A binder at this site on the NADPH-dependent F420 reductase from Actinomycetes has to reconcile two kinds of chemistry. A helical stretch exposes proline, methionine, leucine and isoleucine side chains, while beside them lie serine hydroxyls, charged groups and the backbone of a glycine-rich loop. Covering the nonpolar surface also draws water away from these polar neighbours, which then need other hydrogen-bond partners.

Target sequence: MTTAPAPITIGILGVGKLGTALGRLVLDAGYDLVLAGRPAAQDDPMLGLIVSSLLPEARLTDFATLAVAARVTILAVPRPALAEVDLGALRGIVVDATNAWEATDGAPPDAGVGGSDVGGGGFAALAAAHPHLSFVRALNHAAYTDLGADARPAGVPGRRALGVAGGAPAVDAIAGLVDAFGFDPVVLDAEQAHLLDVDGPVFGRRLERAEFEAAVGIPGGRAVDERTSGGGDIVRGVPSV

Starting design, a 66-residue minibinder with four helices: SRFERFKREGARLAREGRFAELYAIIKENAKYNPKIRRFILALRDYRAANPGASFADALQETYDDS

All structures and outcomes described here are model predictions, and none has been measured experimentally.

In the starting design, binder residues F3, F6, K7, L22, I26, I36, F39 and L59 together cover the target's P45, M46, L49 and I50, and binder A14 lies against target S52 and S53. The binder's fourth helix and tail supply hydrogen bonds through Q60, E61, Y63, D65 and S66. Every mutation is in the binder, and each mutant is made from and compared with the current lead, initially the starting design.

## Mutant 1: F19->Y

F19->Y leaves the ranking essentially unchanged and is not kept. In helix 2, phenylalanine and tyrosine alike only graze target S53. The added hydroxyl gains no hydrogen bond to the target, which may be why it makes so little difference.

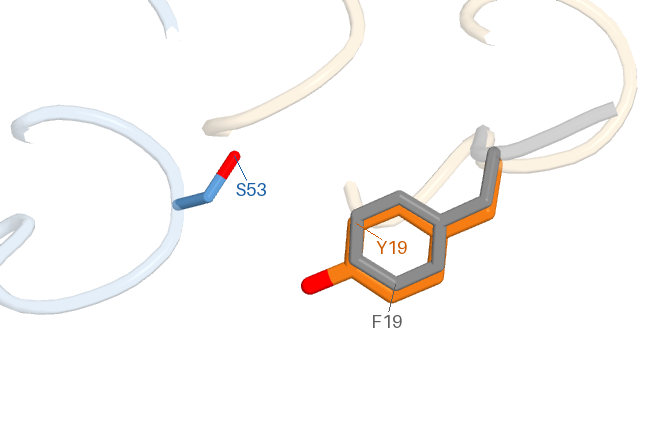
F19->Y beside target S53, with the old side chain in gray, the new one in orange and the target in blue. These views use one predicted model apiece and draw its polar contacts as dashes; the discussion ignores those that don't recur across predictions.

## Mutant 2: A56->W + E61->W

The double mutant A56->W + E61->W ranks lower, and both mutations are dropped. In the current lead's helix 4, A56 just reaches target L54 and E61 hydrogen-bonds to target Y144. The mutant cannot be placed reliably on the target. Crowding by the large indole rings and loss of the glutamate's hydrogen bond are both plausible causes, but neither mutation can be singled out.

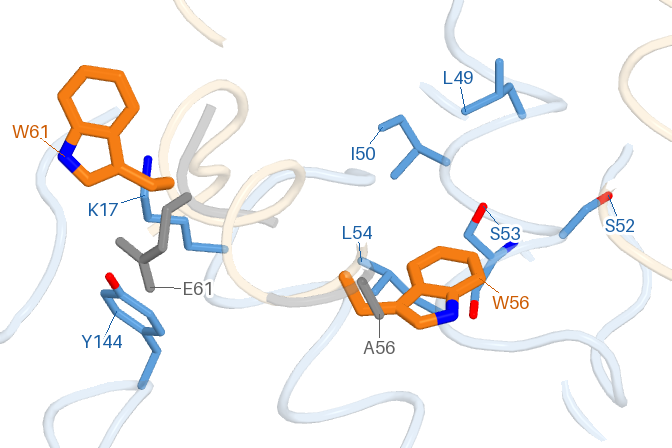
A56->W + E61->W laid onto the earlier design's pose, with target residues including K17, L54 and Y144.

## Mutant 3: F6->I

With F6->I, the design ranks lower and the current lead stands. F6 projects from helix 1 onto target P45, M46 and L49, whereas the mutant's position on the target is uncertain. Isoleucine is also hydrophobic, but it is shorter and branches near the backbone, so it probably cannot cover the same surface.

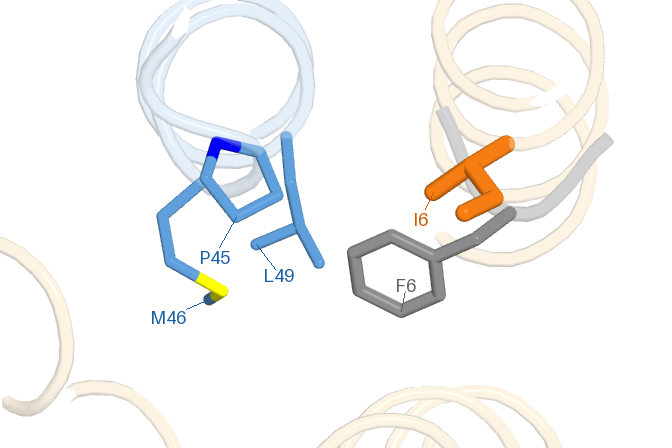
F6->I laid onto the earlier design's pose, with target P45, M46 and L49.

## Mutant 4: Y63->M

Y63->M ranks lower and is set aside. This tyrosine in the binder's tail hydrogen-bonds to target D44 while resting against D44, M46 and I50. No dependable arrangement emerges for the mutant. Methionine offers neither a ring nor a hydroxyl, which suggests that nonpolar bulk alone is insufficient where the target's polar and hydrophobic surfaces meet.

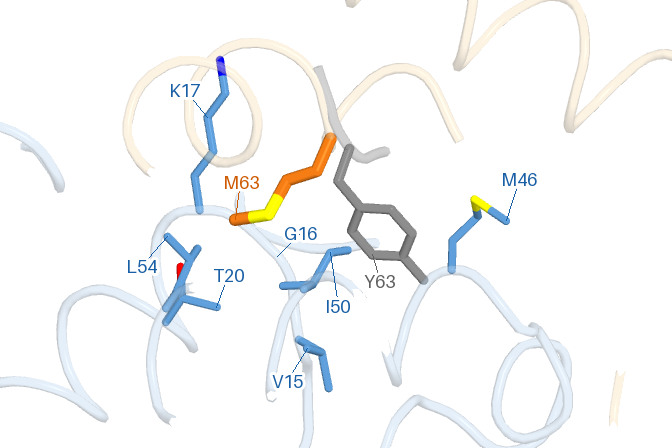
Y63->M among target residues including K17, M46 and I50.

## Mutant 5: F6->M

F6->M gives a lower-ranking design, so phenylalanine stays. The modelled complex is too uncertain to show whether methionine retains the ring's contacts with target P45, M46 and L49. A flexible chain is presumably a poor substitute for a broad, rigid aromatic face.

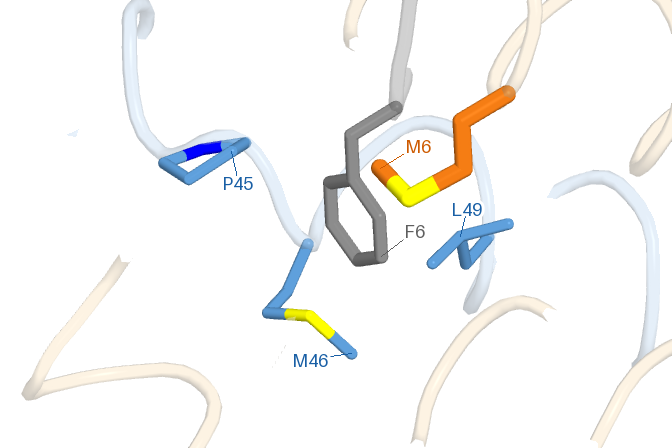
F6->M with target P45, M46 and L49.

## Mutant 6: K35->T

K35->T ranks about level with the current lead and is not adopted. The lysine in helix 3 brushes target D44 and P45, while threonine settles against P45. This small gain in packing brings no evident benefit, and the positive charge appears dispensable despite the nearby aspartate.

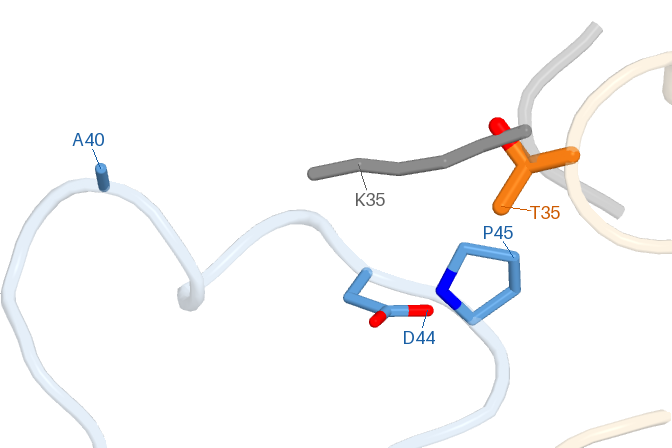
K35->T near target A40, D44 and P45.

## Mutant 7: K35->G

The ranking hardly moves with K35->G, and the starting design remains the current lead. Glycine gives up the lysine's faint contacts with target D44 and P45, while binder D65 gains packing against target V15. Since lysine, threonine and glycine fare alike, this side chain seems to contribute little in the starting design.

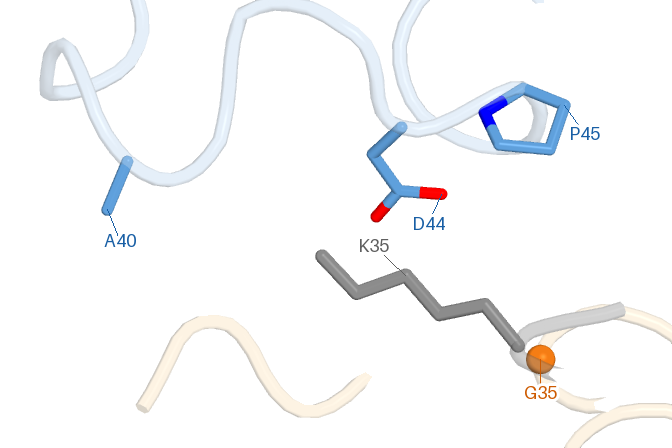
K35->G near target A40, D44 and P45.

## Mutant 8: A14->G

A14->G ranks far higher and becomes the current lead. The alanine in helix 1 sits against target S52 and S53, which glycine only skims. The gains appear elsewhere in the binder: the A11 backbone hydrogen-bonds to target S52, F19 packs against target S53, and the E61 backbone hydrogen-bonds to target K17. The methyl group may act as a spacer, so that removing it lets the binder sit closer, outweighing glycine's usual cost to helix stability.

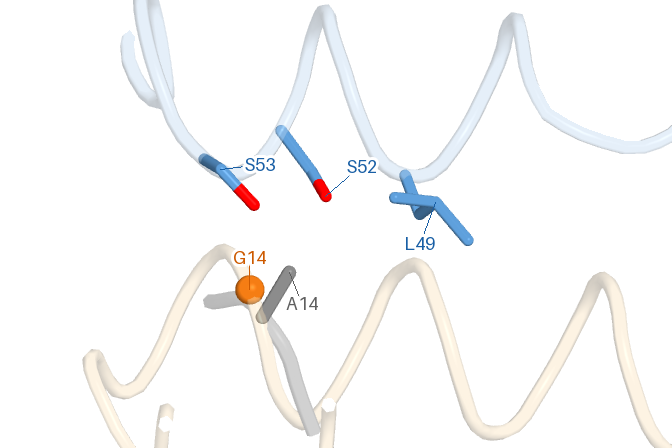
A14->G opposite target L49, S52 and S53.

## Mutant 9: F6->W

F6->W ranks far lower and is discarded. In place of phenylalanine's defined fit against target P45, M46 and L49, the mutant has no trustworthy placement. Tryptophan preserves aromatic character, so its greater size or different shape is the likely difficulty.

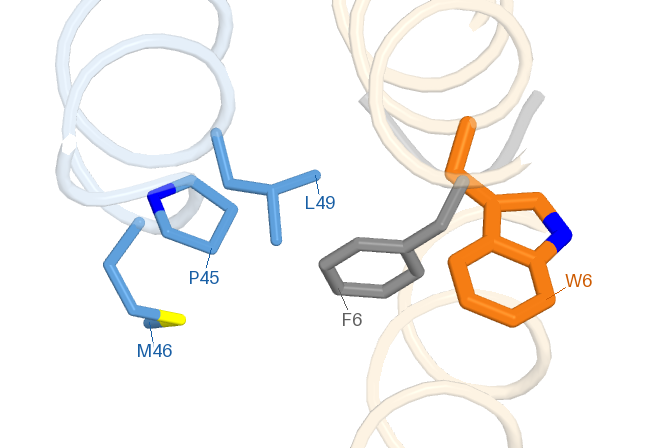
F6->W with target P45, M46 and L49.

## Mutant 10: A56->T

A56->T ranks higher and joins G14 in the current lead. Where alanine in helix 4 scarcely reaches target L54, threonine packs against it, and binder K35 also gains contact with target D44. A modestly larger side chain seems to fill a gap at the edge of the hydrophobic patch. The earlier tryptophan here sets no firm size limit, because it came with a second mutation.

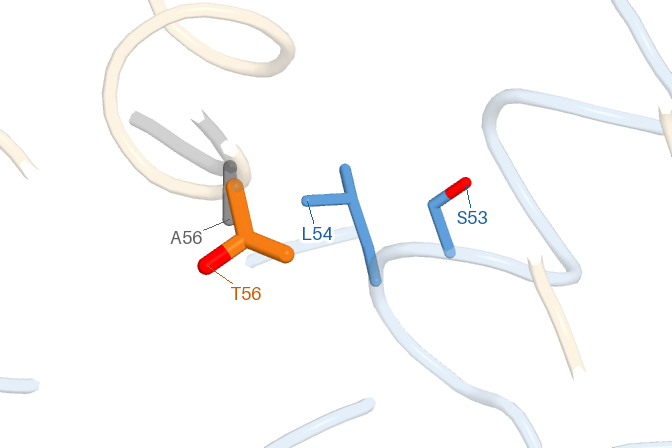
A56->T beside target S53 and L54.

## Mutant 11: F3->L + D65->E

Together, F3->L + D65->E rank higher, and both are carried forward. In the preceding lead, F3 in helix 1 no longer makes a consistent target contact, and its leucine replacement only brushes target P45. The tail changes more. D65 hydrogen-bonds through its own backbone to target R38, whereas E65 bonds to the backbone of target V15, G16 and R38 and lies against G14, V15, R38 and A41. Binder R15 also gains a backbone-to-backbone hydrogen bond with target S52, and binder K35 trades target D44 for P45.

Glutamate's extra methylene plausibly carries the carboxylate within better reach of the loop's amide groups. The contacts point toward E65, but neither mutation is tested alone, so the gain belongs to the pair.

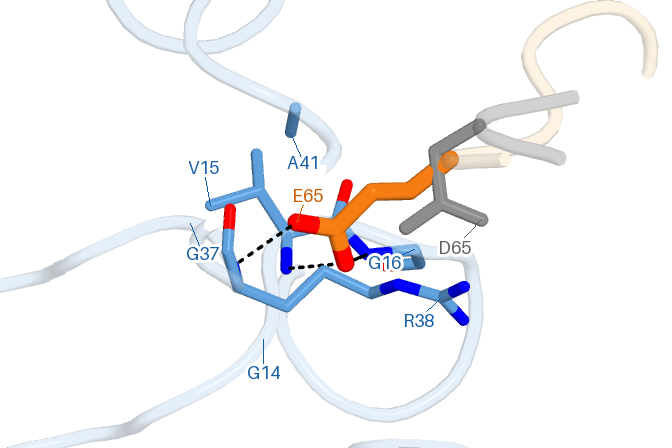
D65->E with target G14, V15, G16, G37, R38 and A41.

## Mutant 12: I36->H

I36->H sends the design far lower in the ranking and is not kept. Isoleucine in helix 3 contacts target P45 and M46. Histidine keeps P45 and adds a hydrogen bond to target D44, but leaves M46, and the binder shifts. Binder K7, L22 and I26 pick up target D43, G48 and P45, respectively, while binder F6 loses target M46 and L49 and binder A11 loses its bond to target S52. The new polar contact apparently cannot repay the disturbance to the hydrophobic centre.

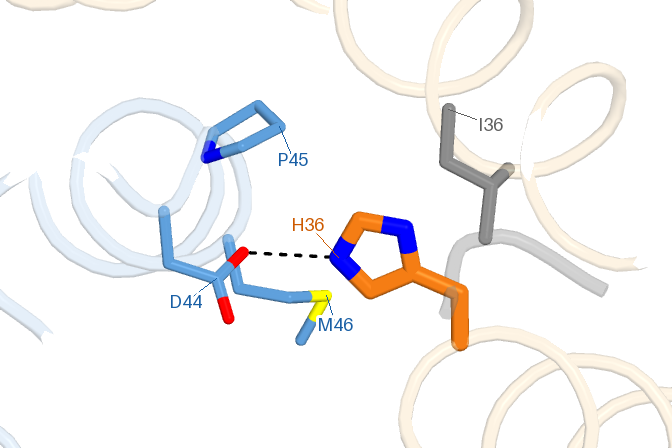
I36->H with target D44, P45 and M46.

## Mutant 13: G14->A

The reversion G14->A ranks lower, so glycine is retained. Alanine presses against target L49, S52 and S53, making more direct contact than glycine does. However, binder A11 and R15 lose their backbone hydrogen bonds to target S52, and binder F19 loses its packing against target S53. This supports the inference that even a methyl group holds the neighbouring residues away from the target.

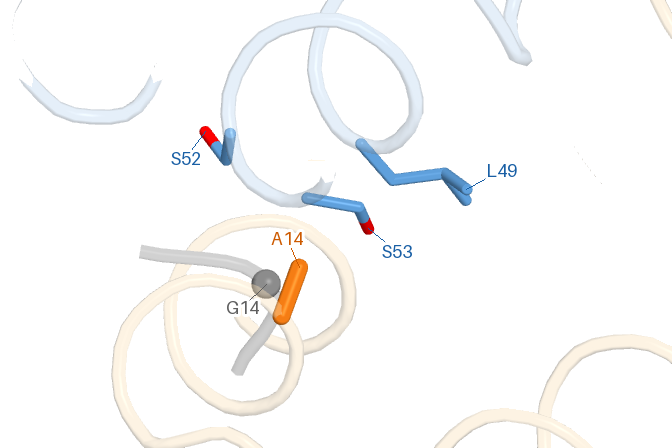
G14->A opposite target L49, S52 and S53.

## Mutant 14: F6->L

F6->L ranks far lower, leaving the current lead in place. Leucine still meets target P45 but misses M46 and L49. Binder K7 and K35 also lose target P45, and the backbone bond between binder R15 and target S52 disappears. The smaller side chain seems unable to span the patch, loosening the surrounding interface as well.

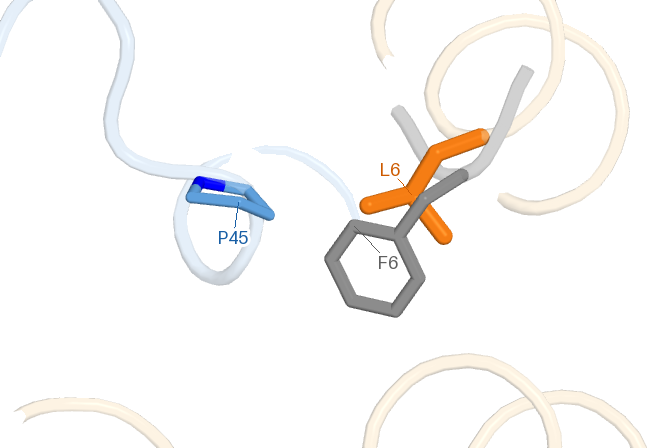
F6->L beside target P45, with the old binder laid onto the new pose.

## Mutant 15: Y63->K

With Y63->K, the design ranks far lower, and tyrosine stays. In the current lead, Y63 hydrogen-bonds to target D44, packs against D44, M46 and I50, and bonds through its backbone to target K17. Lysine holds no consistent target contact, and the binder adopts a different pose. Although a salt bridge to target D44 is chemically conceivable, none appears. As with methionine, loss of the combined ring and hydroxyl is the likely cause.

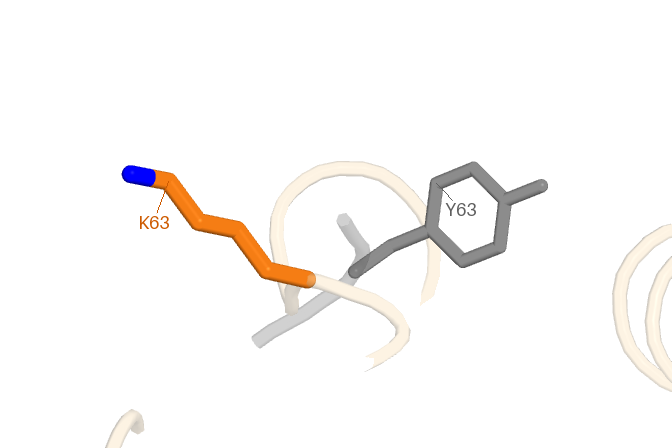
Y63->K with the old binder laid onto the new pose and no target residue near enough to be drawn.

## The highest-ranking design

The best design of the series is mutant 11, which carries F3->L + A14->G + A56->T + D65->E. It ranks far higher than the starting design, and its interface is predicted with confidence.

Final sequence: SRLERFKREGARLGREGRFAELYAIIKENAKYNPKIRRFILALRDYRAANPGASFTDALQETYDES

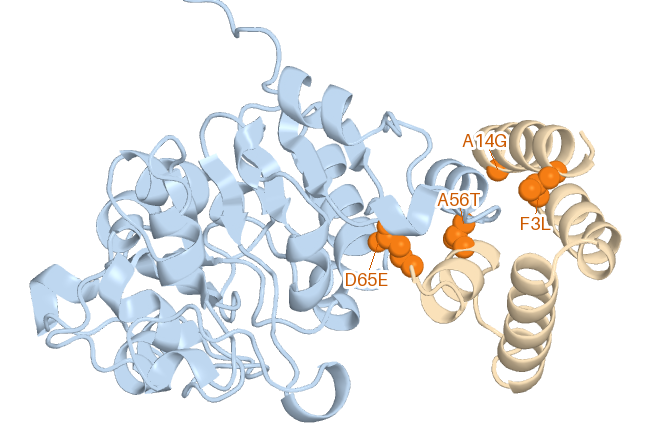
The whole final complex, with the target in pale blue, the binder in pale orange and the side chains that differ from the start as orange spheres.

## What the predictions favor

The predictions favor a closely fitted hydrophobic centre over target P45, M46, L49 and I50. Binder position 6 prefers phenylalanine to isoleucine, methionine, leucine or tryptophan, and position 36 prefers nonpolar isoleucine to histidine. Binder L22, I26, F39 and L59 complete this surface, though they are not varied. At its polar border, binder Y63 provides both a ring for packing and a hydroxyl for target D44.

Around that centre, the favored binder has glycine at position 14, apparently to let the neighbouring backbone reach target S52, and threonine at 56 against target L54. Glutamate at 65 suits the backbone of target V15, G16 and R38, although its benefit is seen only alongside F3->L. Binder positions 19 and 35 tolerate the substitutions tried in the starting design. The changes to avoid are replacing the aromatic residues at binder positions 6 and 63, putting histidine at 36, adding a side chain at 14, and placing tryptophans at both 56 and 61.